User: A valine on one helix of a bacterial MerR family transcriptional regulator sits beneath this nanobody's CDR2 loop. What holds the pair together?

Target: MTKQQHRIEITTLCRHYQVERTFFSLLSDIGLIETITIQDSLYVDETDIRLIDKIIRLHRELNINPEGIDVIINLLDRIDDLEQQLTASQNRLGLYENN

Starting nanobody: QVKLEESGGGLVQAGRSLRLSCAASEHLSSFDVMGWFRQAPGKERESVAVINTSDGRTSYADSVKGRFTISRDNAKKTLYLQMNSLKPEDTAVYYCAAINVFPDIEVSWGQGTQVTVSS

The predicted pose of the binder on its target:
Amino acid sequence: MTKQQHRIEITTLCRHYQVERTFFSLLSDIGLIETITIQDSLYVDETDIRLIDKIIRLHRELNINPEGIDVIINLLDRIDDLEQQLTASQNRLGLYENN
Amino acid sequence: QVKLEESGGGLVQAGRSLRLSCAASEHLSSFDVMGWFRQAPGKERESVAVINTSDGRTSYADSVKGRFTISRDNAKKTLYLQMNSLKPEDTAVYYCAAINVFPDIEVSWGQGTQVTVSS
Repeated sequence: MTKQQHRIEITTLCRHYQVERTFFSLLSDIGLIETITIQDSLYVDETDIRLIDKIIRLHRELNINPEGIDVIINLLDRIDDLEQQLTASQNRLGLYENN
Repeated sequence: QVKLEESGGGLVQAGRSLRLSCAASEHLSSFDVMGWFRQAPGKERESVAVINTSDGRTSYADSVKGRFTISRDNAKKTLYLQMNSLKPEDTAVYYCAAINVFPDIEVSWGQGTQVTVSS
């Protein structure tokens, strides 16, 4: 499936989390998230919402700067999270299969 | 439930050093991140230093960079914070924290140890 079909506009996230657009620009600049520009609007992939939520909670609840958030969250941890989501989805499918 | 016990705090004159220790009831690699946080009177608790237990990367608050060093001894299940060139603004209760980020954020806190820096 193409990832372009499951995008969320940054302005929606800004309203939901009560943060400025510059927060997401900073996260993109340091490589914690990926954004895409479509017709002058910024979007993120829906699959990154769990990661974005964690980043915002680390920032707000623990008062950790972006460098520290990068130390806490790295590519290997994100891959592990996606693998856990995949495993959960596969287990749900297994409950429906007559094997 | 992990138990975290801080020690090494106290009253110290500006310019001097302290080393904080945090003894954990579990191996440190049981957590994604270990860290030191502090809360001064009337302020929110803030991150001081964190260490990623898987790759050993560290990060520091700007206010302590070059003066504080986080380290660990896995065999002793102990986290350390070496605090050099202490300033009155470093006065706070210092907390050890064990943090899991995946699948959900969970934080275990120690009870804290007071550090008071006099001018």

Advisor: Every structure and binding effect here is computed, not measured. Numbering is sequential along each chain, not an antibody scheme. That valine is the target's Val71. The binder's framework covers target Leu62 to Ile64, while CDR3 reaches target Lys54, Arg57 and Leu58.

User: Is the candidate with binder substitutions V50A, S59D and I99E going to bind worse?

Advisor: Yes, far worse, with no reliable pose predicted. Binder Val50 and Ser59 both rest on target Val71. Alanine shortens that cover, while the new acids may sit badly beside target Glu67 and Leu62.

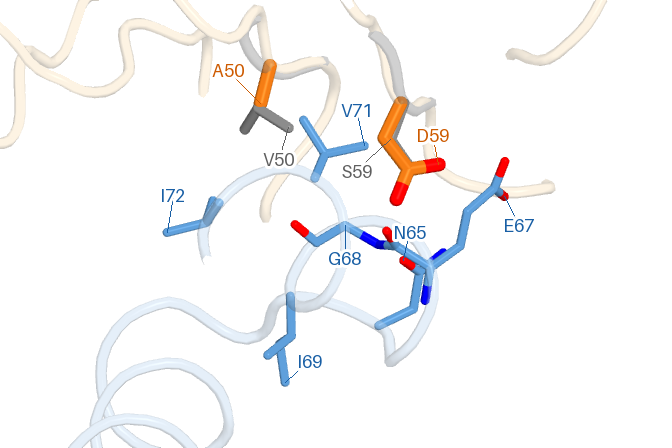
S59D and V50A, overlaid on the earlier pose near target Glu67 and Val71, with old side chains gray, new ones orange and target residues blue. Dashes in these pictures mark polar contacts in a single prediction; the discussion ignores those that don't recur across predictions.

User: Do L28T and V107T make the binder stickier?

Advisor: No, about equally sticky in the prediction, so neither is kept. Binder position 28 makes no lasting contact either way. Thr107 only grazes target Leu62, where valine packed, but contacts with target Leu75 and Leu76 appear elsewhere and may compensate.

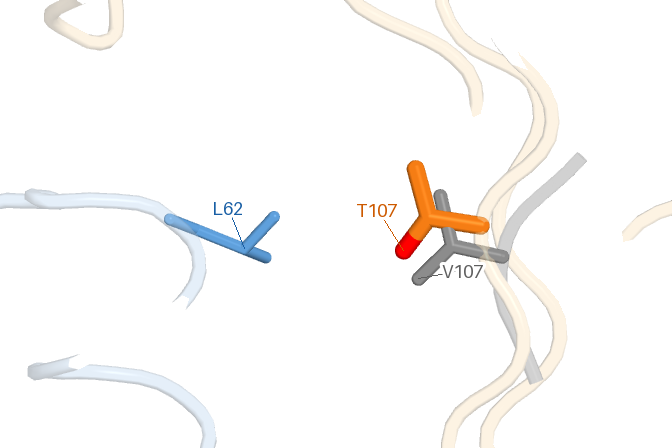
V107T beside target Leu62.

User: Is it true that S54N and S59P would leave binding unaffected?

Advisor: No, predicted binding drops, and the pose is uncertain. Binder Ser54 only brushes target Asn74, whereas Ser59 hydrogen-bonds to the backbone of target Gly68. Proline lacks the hydroxyl and could distort the binder's strand.

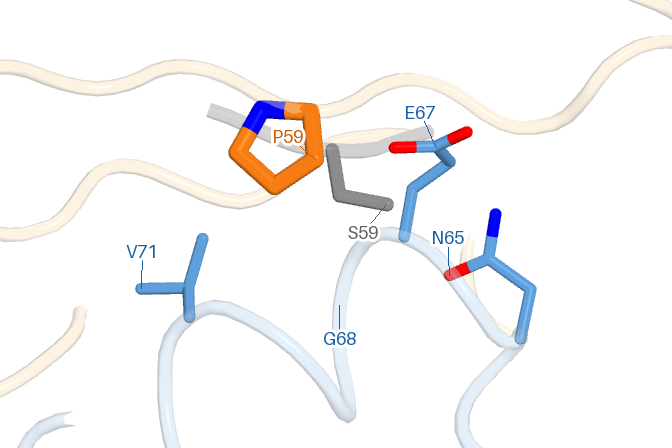
S59P near target Glu67, Gly68 and Val71.

User: Is the V33W and F102M candidate going to bind worse?

Advisor: Yes, it is predicted to be much worse, without a dependable pose. Binder Val33 fits against target Ile72, where tryptophan may be too bulky. Methionine also removes the ring lying on target Arg78.

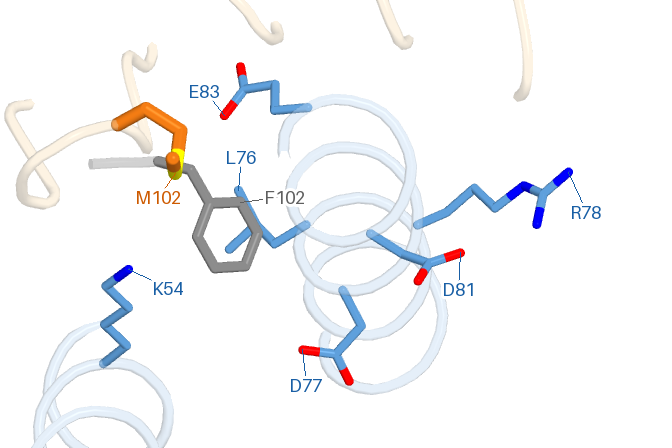
F102M near target Leu76, Asp77 and Arg78.

User: Do T58P, S59D and I105Y make it stickier?

Advisor: No, less sticky by prediction, and its placement is unclear. Binder Thr58 hardly reaches target Val71, but proline could bend the strand, and Asp59 again risks repelling target Glu67. Tyrosine may also crowd Ile105's berth against target Lys54, Arg57 and Leu58.

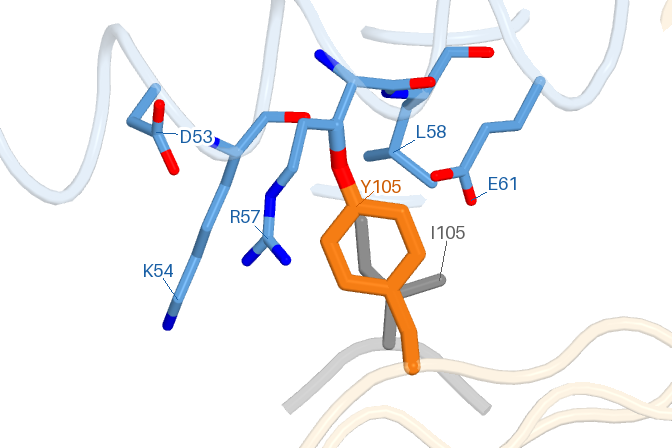
I105Y near target Lys54, Arg57 and Leu58.

User: Would V50G and S59R leave binding unaffected?

Advisor: No, computed binding falls sharply, with no trustworthy pose. Arginine might seem a partner for target Glu67, but any benefit is hidden: glycine simultaneously strips away the binder side chain covering target Val71.

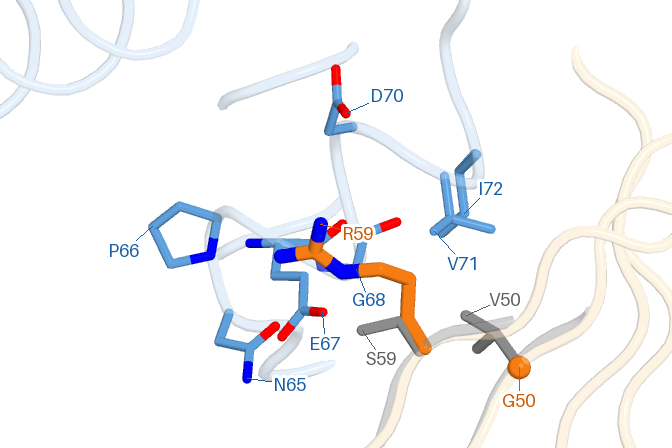
S59R and V50G, overlaid on the earlier pose near target Glu67 and Val71.

User: Is the V50N and R57W candidate going to bind worse?

Advisor: Yes, far worse in the model, which finds no convincing arrangement. Asparagine brings a polar group to the greasy target Val71, and tryptophan cannot reproduce binder Arg57's salt bridge with target Asp70.

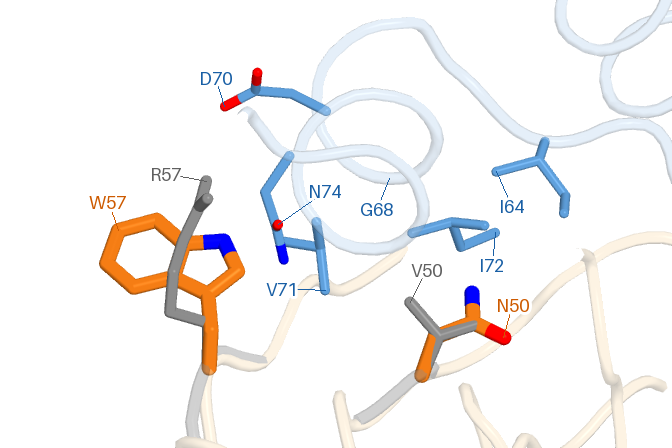
R57W and V50N, overlaid on the earlier pose near target Asp70 and Val71.

User: Do N52Y and R57M make it stickier?

Advisor: No, it is expected to be much less sticky, and the pose is unresolved. Binder Asn52 hydrogen-bonds to the backbone of target Val71, probably too close a fit for tyrosine. Methionine keeps a long chain but loses the charge facing target Asp70.

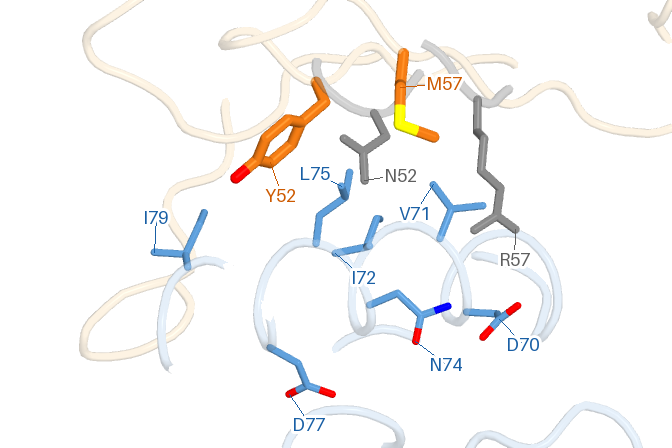
N52Y and R57M near target Asp70, Val71 and Asn74.

User: Is it true that S59H, I99F and D104F would leave binding unaffected?

Advisor: No, predicted binding drops steeply, leaving no credible pose. Histidine replaces the serine bonded to target Gly68. Binder Ile99 only skims target Leu62, and Asp104 skims target Arg50 and Lys54. Those light contacts don't explain the loss, though added rings might reshape CDR3.

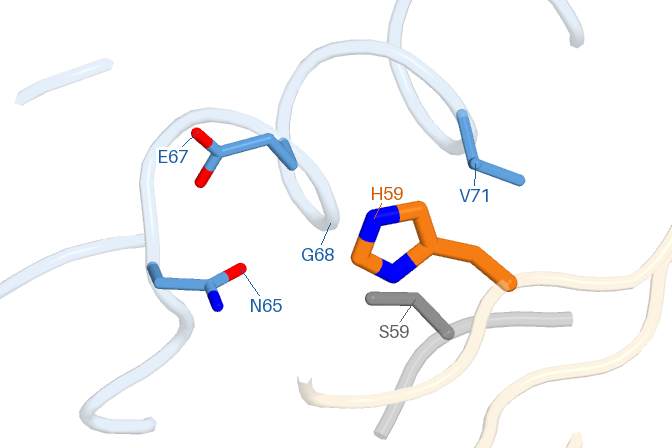
S59H near target Asn65, Glu67 and Gly68.

User: Is the R57Q and I105P candidate going to bind worse?

Advisor: No, about equally in the prediction, and it is not kept. Binder Gln57 loses the bridge to target Asp70, while Pro105 retains target Arg57 and Leu58 but leaves Lys54. The pose shifts, bringing binder Val33 onto target Leu75 and Leu76, which may offset the losses. So the bridge appears not to be indispensable.

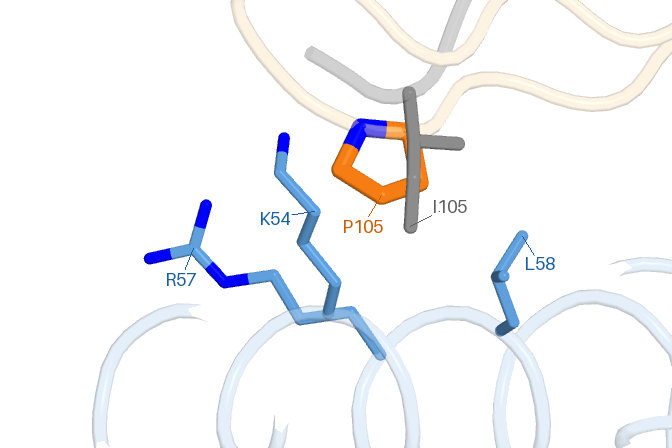
I105P beside target Lys54, Arg57 and Leu58.

User: Do D55F, F102Y and D104L make it stickier?

Advisor: No, far less sticky as computed, with no settled pose. Binder Asp55 lies loosely by target Asn74, and Asp104 by target Arg50 and Lys54, so hydrophobic replacements may forfeit favorable polar surroundings. Tyrosine adds a hydroxyl to the ring on target Arg78.

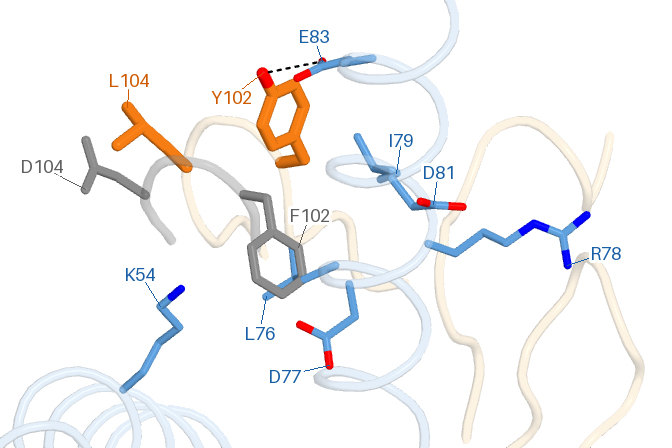
F102Y and D104L near target Lys54, Asp77 and Arg78.

User: Would D104G and I105E leave binding unaffected?

Advisor: No, modelled binding drops, and the pose is in doubt. Glutamate could complement target Lys54 and Arg57, but binder Ile105 packs against them and Leu58, suggesting that a nonpolar surface matters more. Glycine may also loosen CDR3.

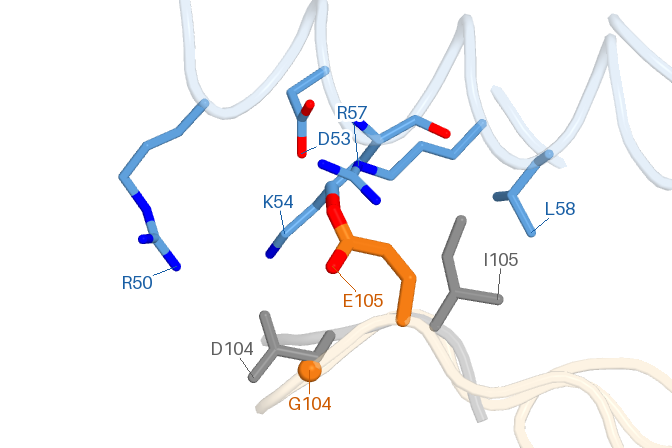
I105E and D104G near target Lys54, Arg57 and Leu58.

User: Is the L28T, S59Y and V101S candidate going to bind worse?

Advisor: No, it is predicted to bind better and becomes the best design so far. Binder Tyr59 keeps serine's neighbors, target Glu67, Gly68 and Val71, extends over Ile64 and Asn65, and hydrogen-bonds to Asn65. Binder Ser101 retains the backbone bond to target Lys54 and adds hydrogen bonds to Asp77 and the Ile72 backbone. Both plausibly help, while Thr28 still has no steady contact.

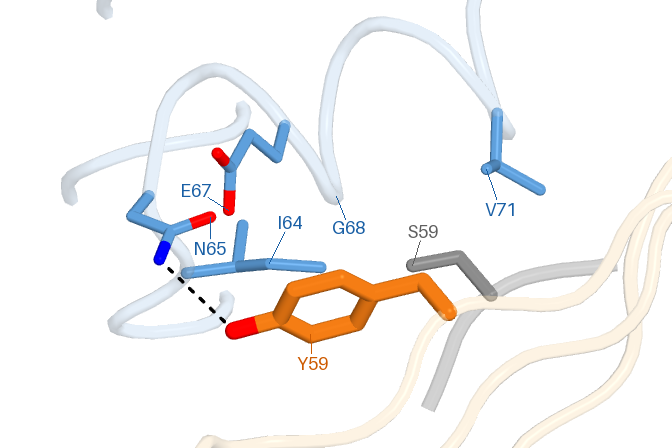
S59Y against target Ile64, Asn65, Glu67, Gly68 and Val71.

User: On that new base, do N52D, F102N and V107S make it stickier?

Advisor: No, much less sticky by prediction, with no reliable placement. Aspartate cannot donate a hydrogen bond to target Val71's backbone as binder Asn52 can. The other substitutions remove the ring now on target Asp77 and Asp80 and shrink the cover over target Leu62.

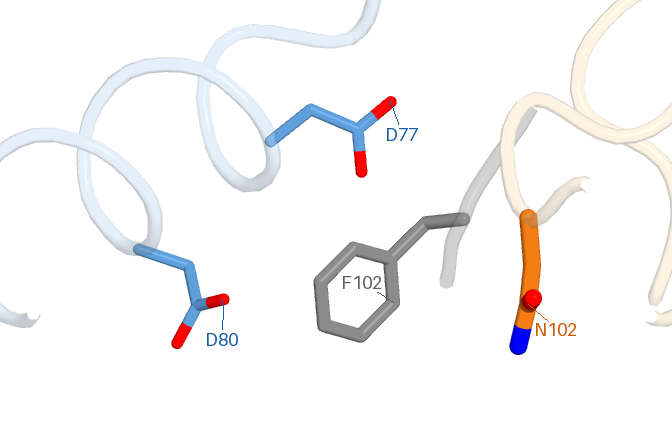
F102N, overlaid on the earlier pose near target Asp77 and Asp80.

User: Is it true that V50N and R57I would leave binding unaffected?

Advisor: No, expected binding falls a long way, and no clear pose emerges. Isoleucine gives up binder Arg57's salt bridge and hydrogen bond to target Asp70. Since losing the bridge was tolerated once, a polar Asn50 against target Val71 is a reasonable suspect, though it is never tested alone.

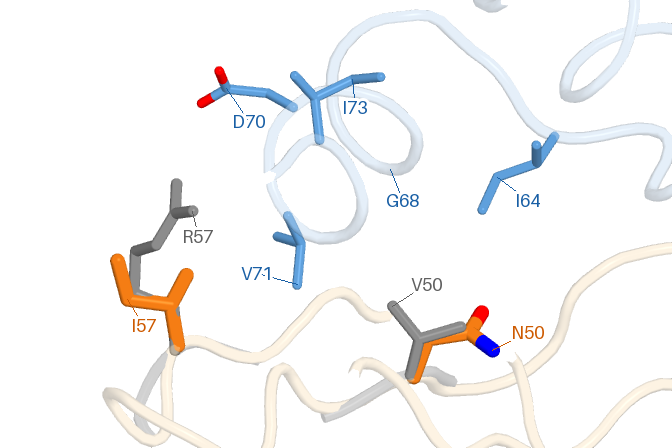
V50N and R57I, overlaid on the earlier pose near target Asp70 and Val71.

User: Is the V33A and P103W candidate going to bind worse?

Advisor: No, better in the prediction, making it the best design so far. Binder Ala33 still touches target Ile72, whereas Trp103 loses proline's backbone bond to target Lys54 and merely grazes Arg50. Elsewhere, binder Asn52 settles on target Val71 and Ile99 on target Leu62, so the smaller alanine may permit a closer fit.

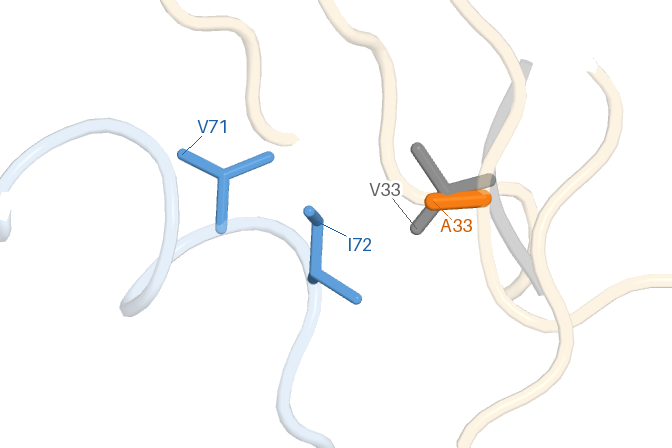
V33A beside target Val71 and Ile72.

User: From there, do W103P and V107T make it stickier?

Advisor: Yes, stickier as modelled, and both are carried forward. Restoring binder Pro103 recovers the backbone bond to target Lys54, and Val50 regains its hold on target Val71. Thr107 only brushes target Glu61 and Leu62. V107T belonged to a neutral pair earlier, so proline is the likelier contributor.

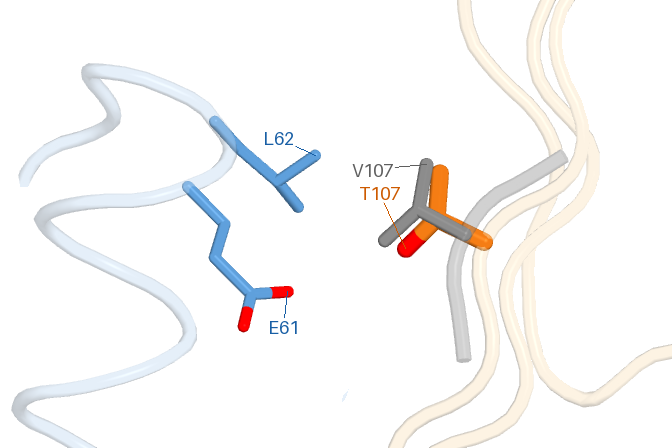
V107T near target Glu61 and Leu62.

User: Would Y59I, F102Y and P103I leave binding unaffected?

Advisor: No, predicted binding drops heavily, so they are discarded. Binder Ile59 keeps only target Val71 from tyrosine's broad footprint. Tyr102 loses phenylalanine's packing on target Asn74, Leu76 and Asp77, and Ile103 loses the bond to target Lys54. The damage cannot be assigned to one substitution.

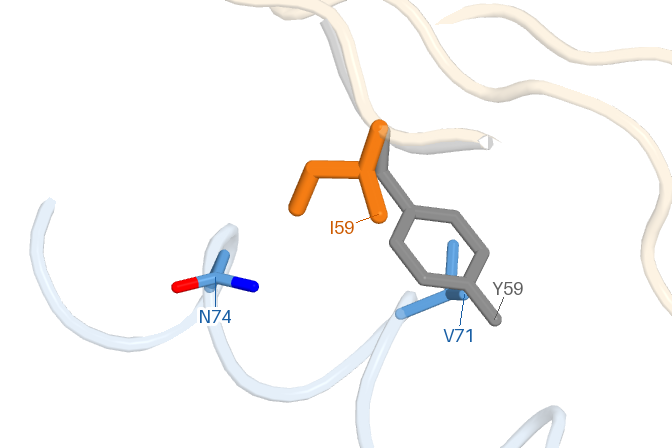
Y59I, with the old binder overlaid on the new pose near target Val71 and Asn74.

User: Which design comes out best overall?

Advisor: The one carrying L28T, V33A, S59Y, V101S and V107T. It is predicted to bind far better than the start, with a confidently modelled interface.

Final nanobody: QVKLEESGGGLVQAGRSLRLSCAASEHTSSFDAMGWFRQAPGKERESVAVINTSDGRTYYADSVKGRFTISRDNAKKTLYLQMNSLKPEDTAVYYCAAINSFPDIETSWGQGTQVTVSS

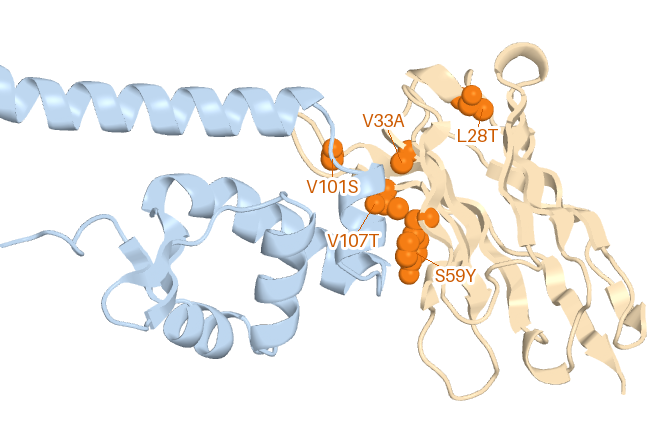
The whole final complex, target pale blue and binder pale orange, with side chains that differ from the start as orange spheres.

User: What does this target want from a binder?

Advisor: The predictions favor compact nonpolar cover for target Val71 and Ile72, from binder Val50 and Ala33, with Asn52 bonding to the target backbone. Binder Tyr59 spreads across target Ile64 to Val71 and bonds to Asn65, while binder Arg57 pairs with target Asp70. Binder Phe37, Ile99 and Trp109 shelter target Leu62.

In CDR3, they favor a small hydroxyl at 101 for target Asp77, phenylalanine at 102 against target Leu76, proline at 103 for the backbone bond to target Lys54, and an aliphatic residue at 105 against target Leu58.

They disfavor shrinking Val50 or making it polar, bulk at 33, charge or proline at 59, and replacing Asn52, Phe102 or Asp104. Because the substitutions all came in groups, these preferences remain inferences.